Shaping a minibinder against an archaeal DUF2007 protein

The surface our binder covers has an exposed strand in the middle, a leucine-bearing helix and a charged turn on one side, and a helix offering methionine and phenylalanine on the other. It belongs to a DUF2007 domain-containing protein from Archaea. The binder is a helical minibinder of 84 residues.

The target sequence is: MYRVFRLPPSRANALDLLLKDDLVGRQSIVSRDARSLGVAGDGTLVLVEGSDAGVGRAEALLKDIATVLPVSEAETAYGRFRSQDDDAASGMGLIFGV

The starting binder is: GIIEEIEKLLDEAYELIKRYLKSEAVDSEILNFLIEVRSVIYRAVRRAAEEDDEEELEKYKEYLKGFRDFLEELLEEVEEEENQ

Computed backbone of the complex, before any changes:
Amino acid sequence: MYRVFRLPPSRANALDLLLKDDLVGRQSIVSRDARSLGVAGDGTLVLVEGSDAGVGRAEALLKDIATVLPVSEAETAYGRFRSQDDDAASGMGLIFGV
Amino acid sequence: GIIEEIEKLLDEAYELIKRYLKSEAVDSEILNFLIEVRSVIYRAVRRAAEEDDEEELEKYKEYLKGFRDFLEELLEEVEEEENQ
């Protein structure tokens, strides 16, 4: 399961809240500036992916801080996050490969 | 098996990242990089497990070992400075 959240510019540091939670912090958490993903609007997009319980708890933690992207926008953003994973994986092979 | 080994390495990386987050030397750009590395590997491993791609799983297990070593070295430097 995944959800994509939009953090307003004033709350871009909410990532600490997710990381400190023992359930949410163990999920996949990636943040990108909306412009860096080519997504309309301002602020930061946060992708949380993992167990249903972990993603649901992330949504609860962020309910007064962020908005959840509608399904169609979330699918677009997820594809953009996935596209950037290939570039990151290439760098990992050079740095963390044996 | 290999899935359990990877899950353990992912948990170890999370604990090390959390120690870095709580340190006095935490830098937000470094923290975001660390989280991204773990998270990209997490998603890649999920895909490899769904496809039964053992070669890919073995690749990411080795990446996680290297990442753990990097995290341990980072924390040693940060914690040594705090003790001075």

Every structure here is computed, and every verdict on binding is a prediction that no experiment has checked.

At the start, the binder's first helix meets target D22 and R26. Its second helix runs along the strand around target S28 and I29, and its third lies over target F96. Each design edits the reference, meaning the best binder up to that point, and is compared with it.

We begin with I to V at position 35, in the second helix, and get a better predicted binder. Isoleucine rests against target L19 and I29; valine keeps both and adds L15. Binder Y14 also gains a hydrogen bond to target D22, and binder L21 reaches target D16. The smaller side chain may let the helices settle closer. This becomes the reference.

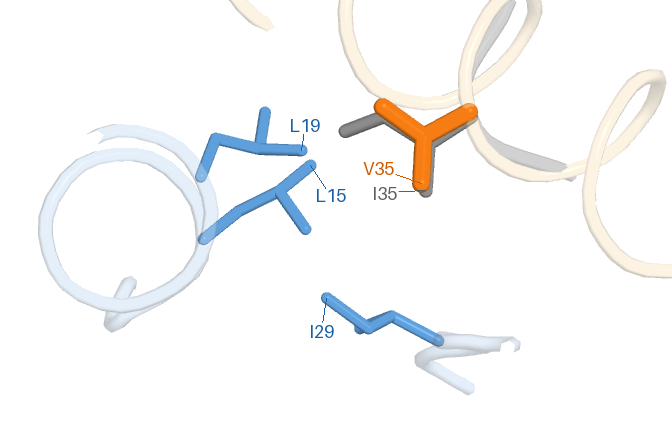
The I to V edit at position 35 beside target L15, L19 and I29, with the old side chain gray, the new one orange and target residues blue. In every panel, a dashed line is a polar contact in that particular model; a bond that most other predictions lack is treated as absent in the text.

The next design pairs S to G at position 39 with V to T at position 40, and is predicted to be neutral. Glycine gives up serine's contacts with target I29 but keeps the backbone hydrogen bond to S28. Threonine still touches target D85 and M92, though no longer A88. Binder R47 gains a salt bridge to D85, which may offset the losses. The reference stays.

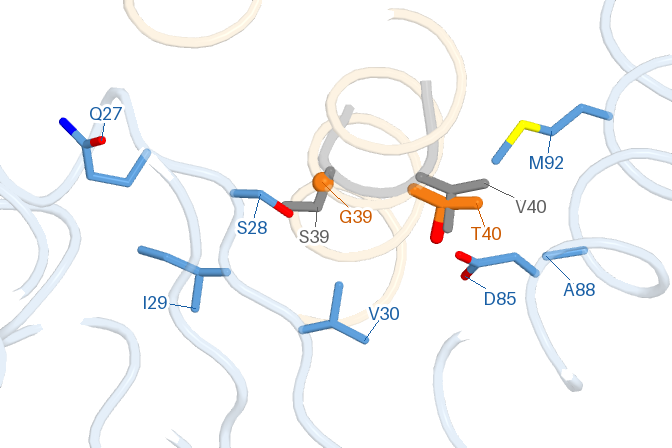
The edits S to G at position 39 and V to T at position 40, near target S28, I29, D85 and M92.

Combining N to Q at position 32 with S to G at position 39 also leaves predicted binding about level. Glutamine keeps asparagine's contact with target L15 and adds a hydrogen bond to the backbone of S31, while glycine again holds only its bond to S28. The serine side chain looks dispensable, but neither edit is kept.

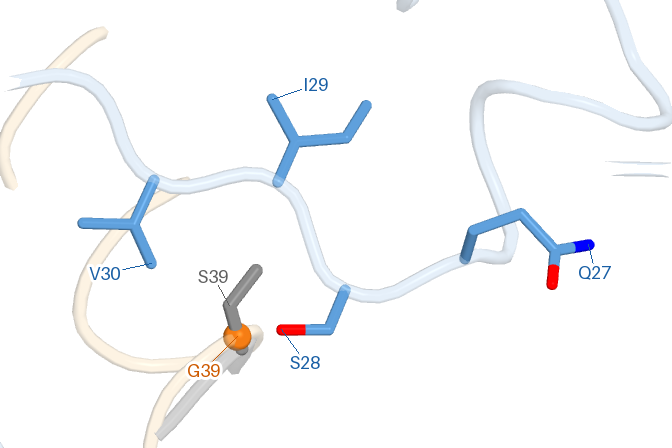
The S to G edit at position 39 beside target Q27, S28, I29 and V30.

With V to E at position 35, the design is expected to be a far weaker binder. Glutamate touches the same target L15, L19 and I29 as valine, but presumably pays heavily for putting a charge among hydrophobic side chains. Binder Y14 and R38 also lose hydrogen bonds to target D22 and R26, although R38 finds G25. We keep valine.

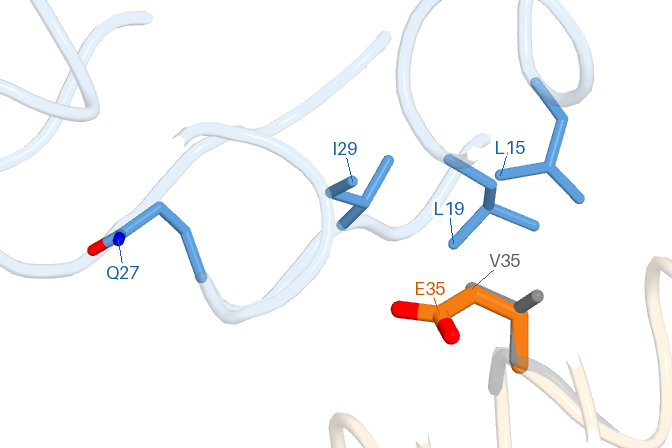
The V to E edit at position 35 among target L15, L19 and I29.

Changing L to F at position 31 and E to K at position 36 gives a poorer predicted binder. Phenylalanine retains leucine's contacts with target L15 and L19 and extends to D16. Lysine replaces a salt bridge to target R32 with two positive charges close together. Repulsion or the bulkier ring could be responsible, and both edits are dropped.

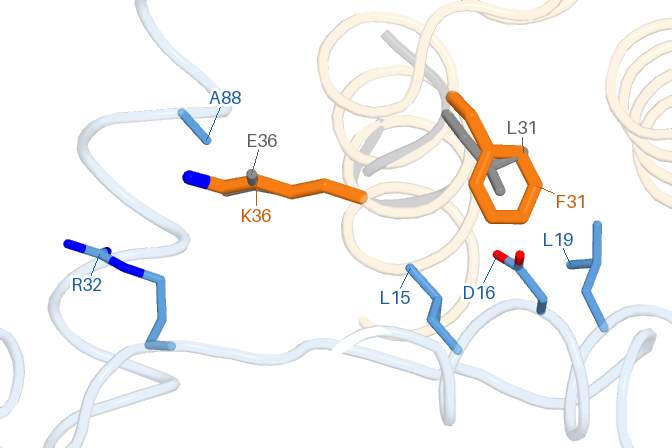
The edits L to F at position 31 and E to K at position 36, near target L15, L19 and R32.

Next come L to S at position 31 and V to P at position 40, together predicted to be strongly deleterious. The binder can no longer be placed reliably, so there are no new contacts to read. Serine removes the hydrocarbon that covered target L15 and L19, and proline may distort the helix where valine met target D85, A88 and M92. The reference is unchanged.

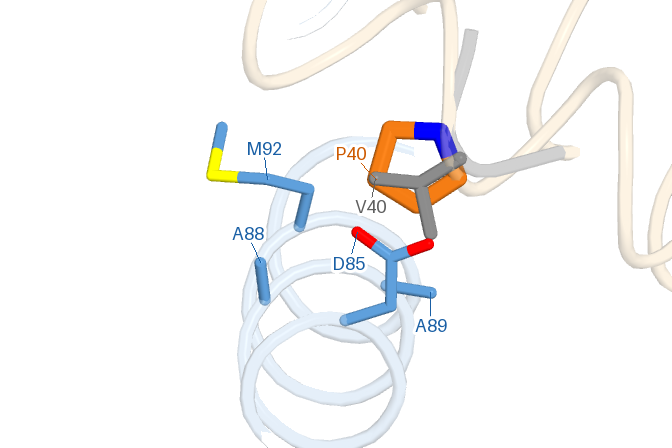
The V to P edit at position 40, with target D85, A88, A89 and M92.

The design with E to N at position 36 and S to G at position 39 is expected to be a stronger binder. Asparagine trades the salt bridge to target R32 for contact with V30 and a hydrogen bond to the backbone of S31. A small amide suits an exposed strand edge, where backbone groups need partners. Glycine keeps its bond to S28. Since glycine brought no gain in earlier pairings, asparagine is the likelier contributor, though it is not tested alone. Both edits enter the reference.

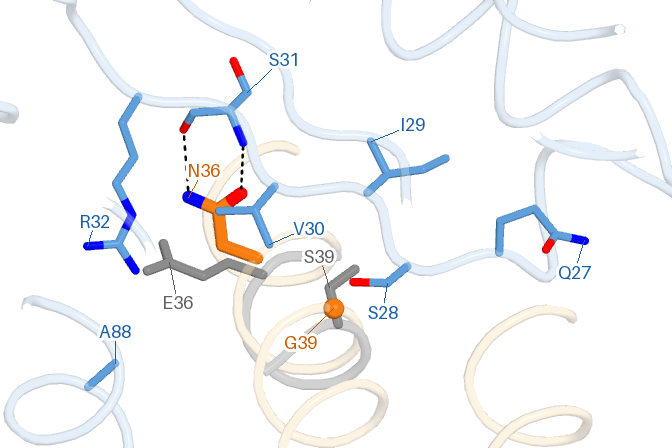
The edits E to N at position 36 and S to G at position 39, along target S28 through R32.

Swapping R to K at position 43 is predicted to be neutral. Like arginine, lysine lies against target S28, L47 and E49 and forms a salt bridge with D85, and it avoids the close approach to R82. Either long, positive side chain seems to serve here. Arginine stays.

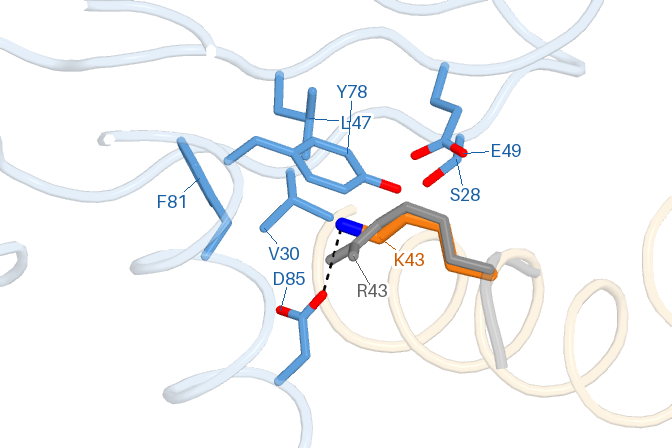
The R to K edit at position 43 near target S28, L47, E49 and D85.

Taken together, N to H at position 36 and V to A at position 37 yield a much poorer predicted binder. Histidine still touches target V30 but lacks the hydrogen bond to S31. Alanine keeps target M92 but falls short of F96. Either loss could matter, and neither edit is carried forward.

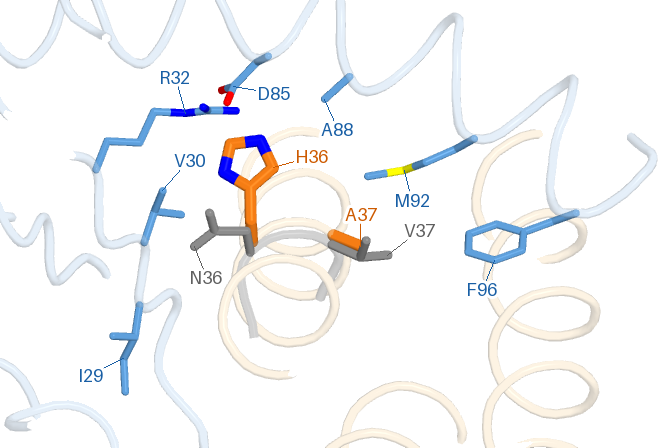
The edits N to H at position 36 and V to A at position 37, near target V30, M92 and F96.

On its own, V to S at position 37 makes little difference to predicted binding. Valine sits against target M92 and F96, whereas serine only grazes them. That tolerance suggests histidine was the larger problem in the previous design, although alanine and serine need not behave alike. The reference keeps valine.

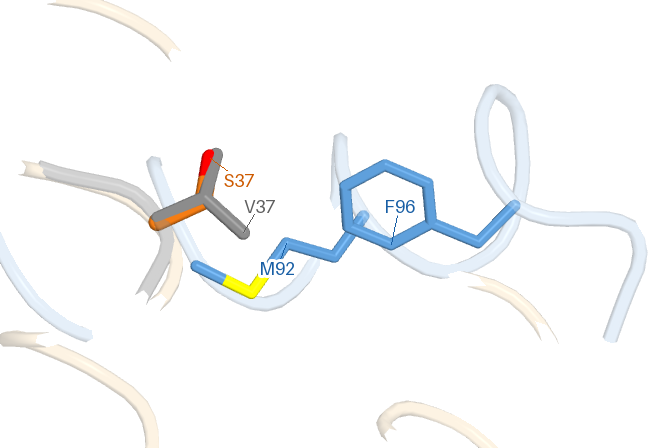
The V to S edit at position 37 beside target M92 and F96.

Now take R to A at position 46 with F to Y at position 70, a pair predicted to be neutral. Alanine abandons arginine's salt bridge to target E49 and its contact with G50. Tyrosine, in the third helix, meets target F96 as phenylalanine does. The salt bridge may be worth little because water competes for exposed charges. Neither edit is adopted.

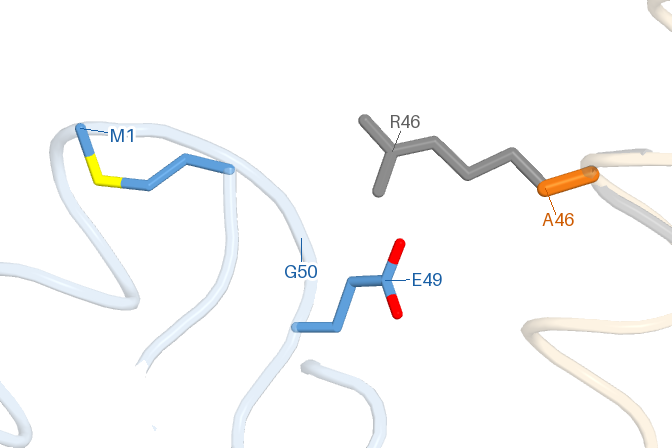
The R to A edit at position 46 near target M1, E49 and G50.

When we change Y to M at position 42 and R to K at position 47, we expect a weaker binder. Methionine keeps tyrosine's contacts with target Q27 and S28 but misses G50. Lysine loses arginine's contact with target R82 and its salt bridge to D85, yet remains near R82's positive charge. We cannot separate these costs, and the reference stands.

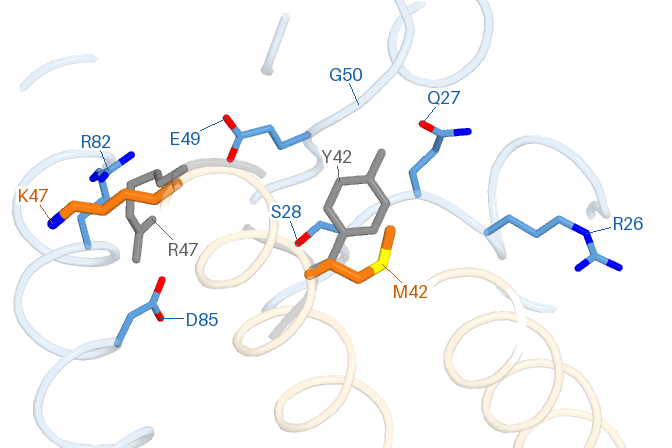
The edits Y to M at position 42 and R to K at position 47, near target S28, G50, R82 and D85.

A single edit, L to Y at position 31, is predicted to be strongly deleterious. Tyrosine preserves the contact with target L19 and even adds a hydrogen bond to the backbone of L15, while binder N32 slips off L15. These contacts hardly explain so large a drop; perhaps the site depends on leucine's particular shape. Leucine stays.

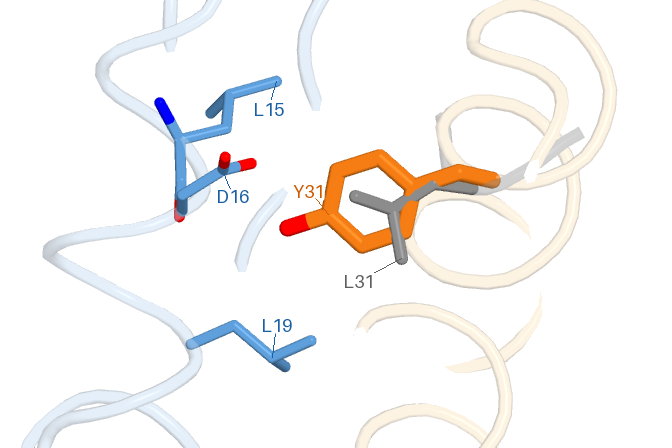
The L to Y edit at position 31 beside target L15, D16 and L19.

The design carrying I to M at position 17 and R to F at position 38 is a far poorer predicted binder. Methionine, in the first helix, touches target L19 just as isoleucine does. Phenylalanine still leans on target R26 but cannot make arginine's hydrogen bonds to the backbone of R26 and Q27. Those bonds are a plausible cause, though binder L31 also loses target L19. We discard both edits.

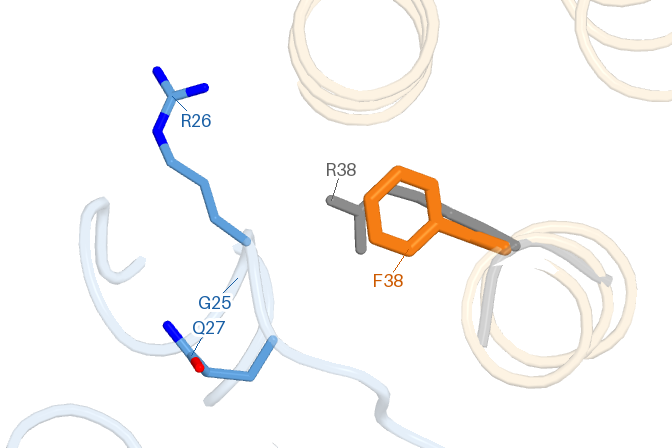
The R to F edit at position 38 beside target G25, R26 and Q27.

From L to T at position 31 and N to D at position 32, we get a weaker predicted binder. The old residues cover target L19 and L15 respectively, and the new ones only brush the surface. Binder Y14 and L21 lose contacts with the same target helix, suggesting that this whole side loosens. The reference holds.

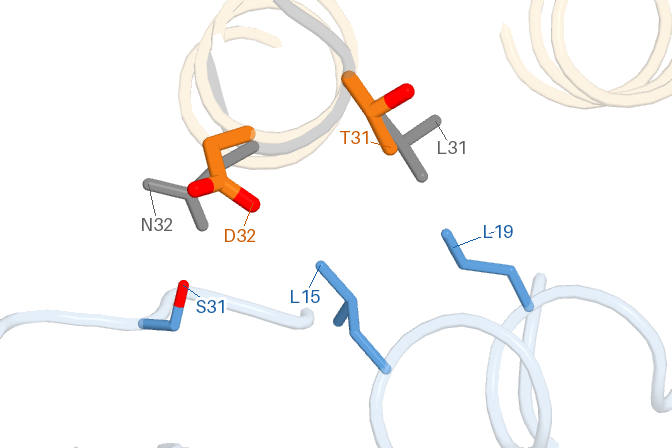
The edits L to T at position 31 and N to D at position 32, near target L15, L19 and S31.

Making V to I at position 35 alongside F to Y at position 67 is predicted to be deleterious. Both positions keep their partners, target L19 and I29 for the first and F96 for the second, so the contacts reveal little. The result agrees with the earlier preference for valine, but tyrosine may contribute. Neither edit is retained.

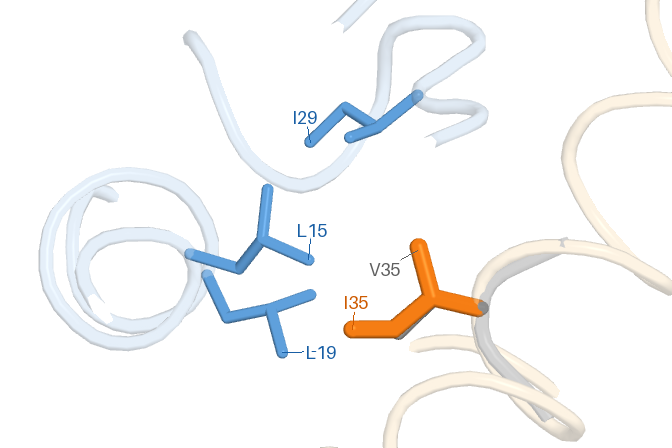
The V to I edit at position 35 beside target L15, L19 and I29.

With L to M at position 31 and R to S at position 38, we expect a much weaker binder. No trustworthy arrangement of the complex emerges. Serine is probably too short to reach the backbone of target R26 and Q27 as arginine does, and methionine may fit L19 less well than leucine. The reference keeps both original residues.

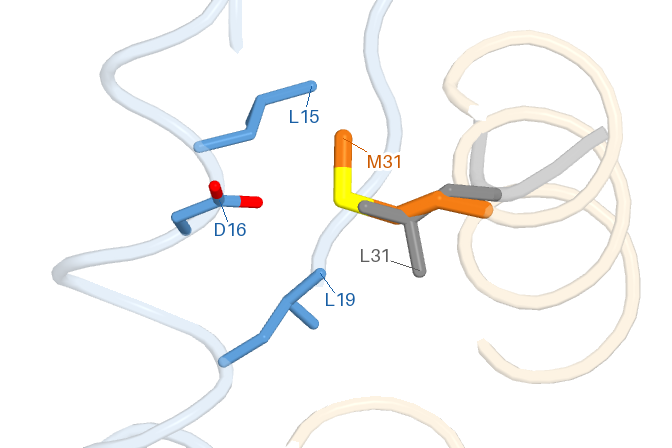
The L to M edit at position 31, with target L15, D16 and L19.

Pairing N to I at position 32 with Y to L at position 63 is predicted to be beneficial. Isoleucine meets target L15 as asparagine does, but with a hydrophobic side chain. In the third helix, tyrosine lies over target M92, G93 and G97, whereas leucine engages M92, F96 and V98. Both edits plausibly improve hydrophobic packing, and we cannot apportion the credit. This becomes the reference.

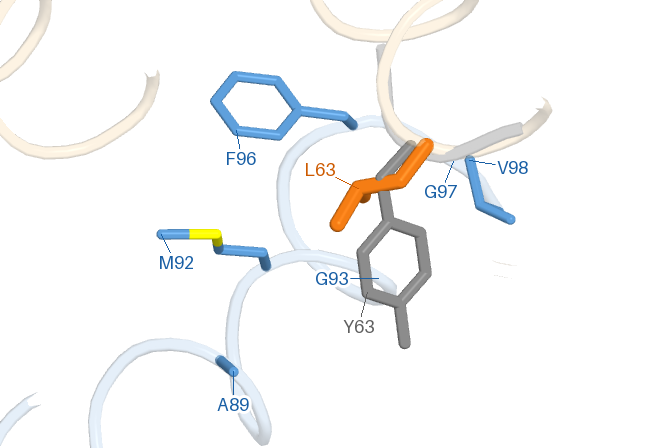
The Y to L edit at position 63 near target M92, F96 and V98.

That design is the best overall, with a confidently modelled interface, and is expected to be a far stronger binder than the start. It carries I32, V35, N36, G39 and L63 as its changes.

The final sequence is: GIIEEIEKLLDEAYELIKRYLKSEAVDSEILIFLVNVRGVIYRAVRRAAEEDDEEELEKYKELLKGFRDFLEELLEEVEEEENQ

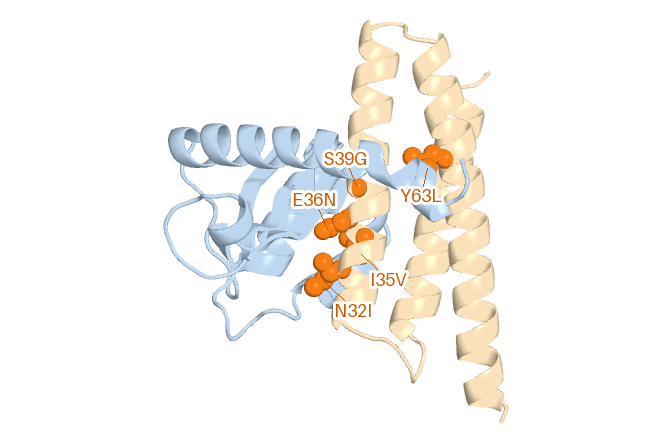
The final complex, with the target pale blue, the binder pale orange and side chains that differ from the start as orange spheres.

So what does this target want? The predictions favor hydrophobic side chains of modest size over target L15, L19 and I29, with binder L31 and V35 supported most directly and I32 supported as part of a pair. On the other flank, they favor covering target M92 and F96, as binder L63, F67 and F70 do. Between these patches, they favor hydrogen bonds to the target's backbone from binder R38, N36 and G39, with Y42 alongside and a long positive side chain at position 43 facing target D85. Binder positions 37 and 46 appear forgiving.

The predictions argue against glutamate at position 35 and against replacing L31, especially with tyrosine. From paired edits, and so less certainly, they also discourage losing R38, placing lysine or histidine at position 36, and putting proline at position 40.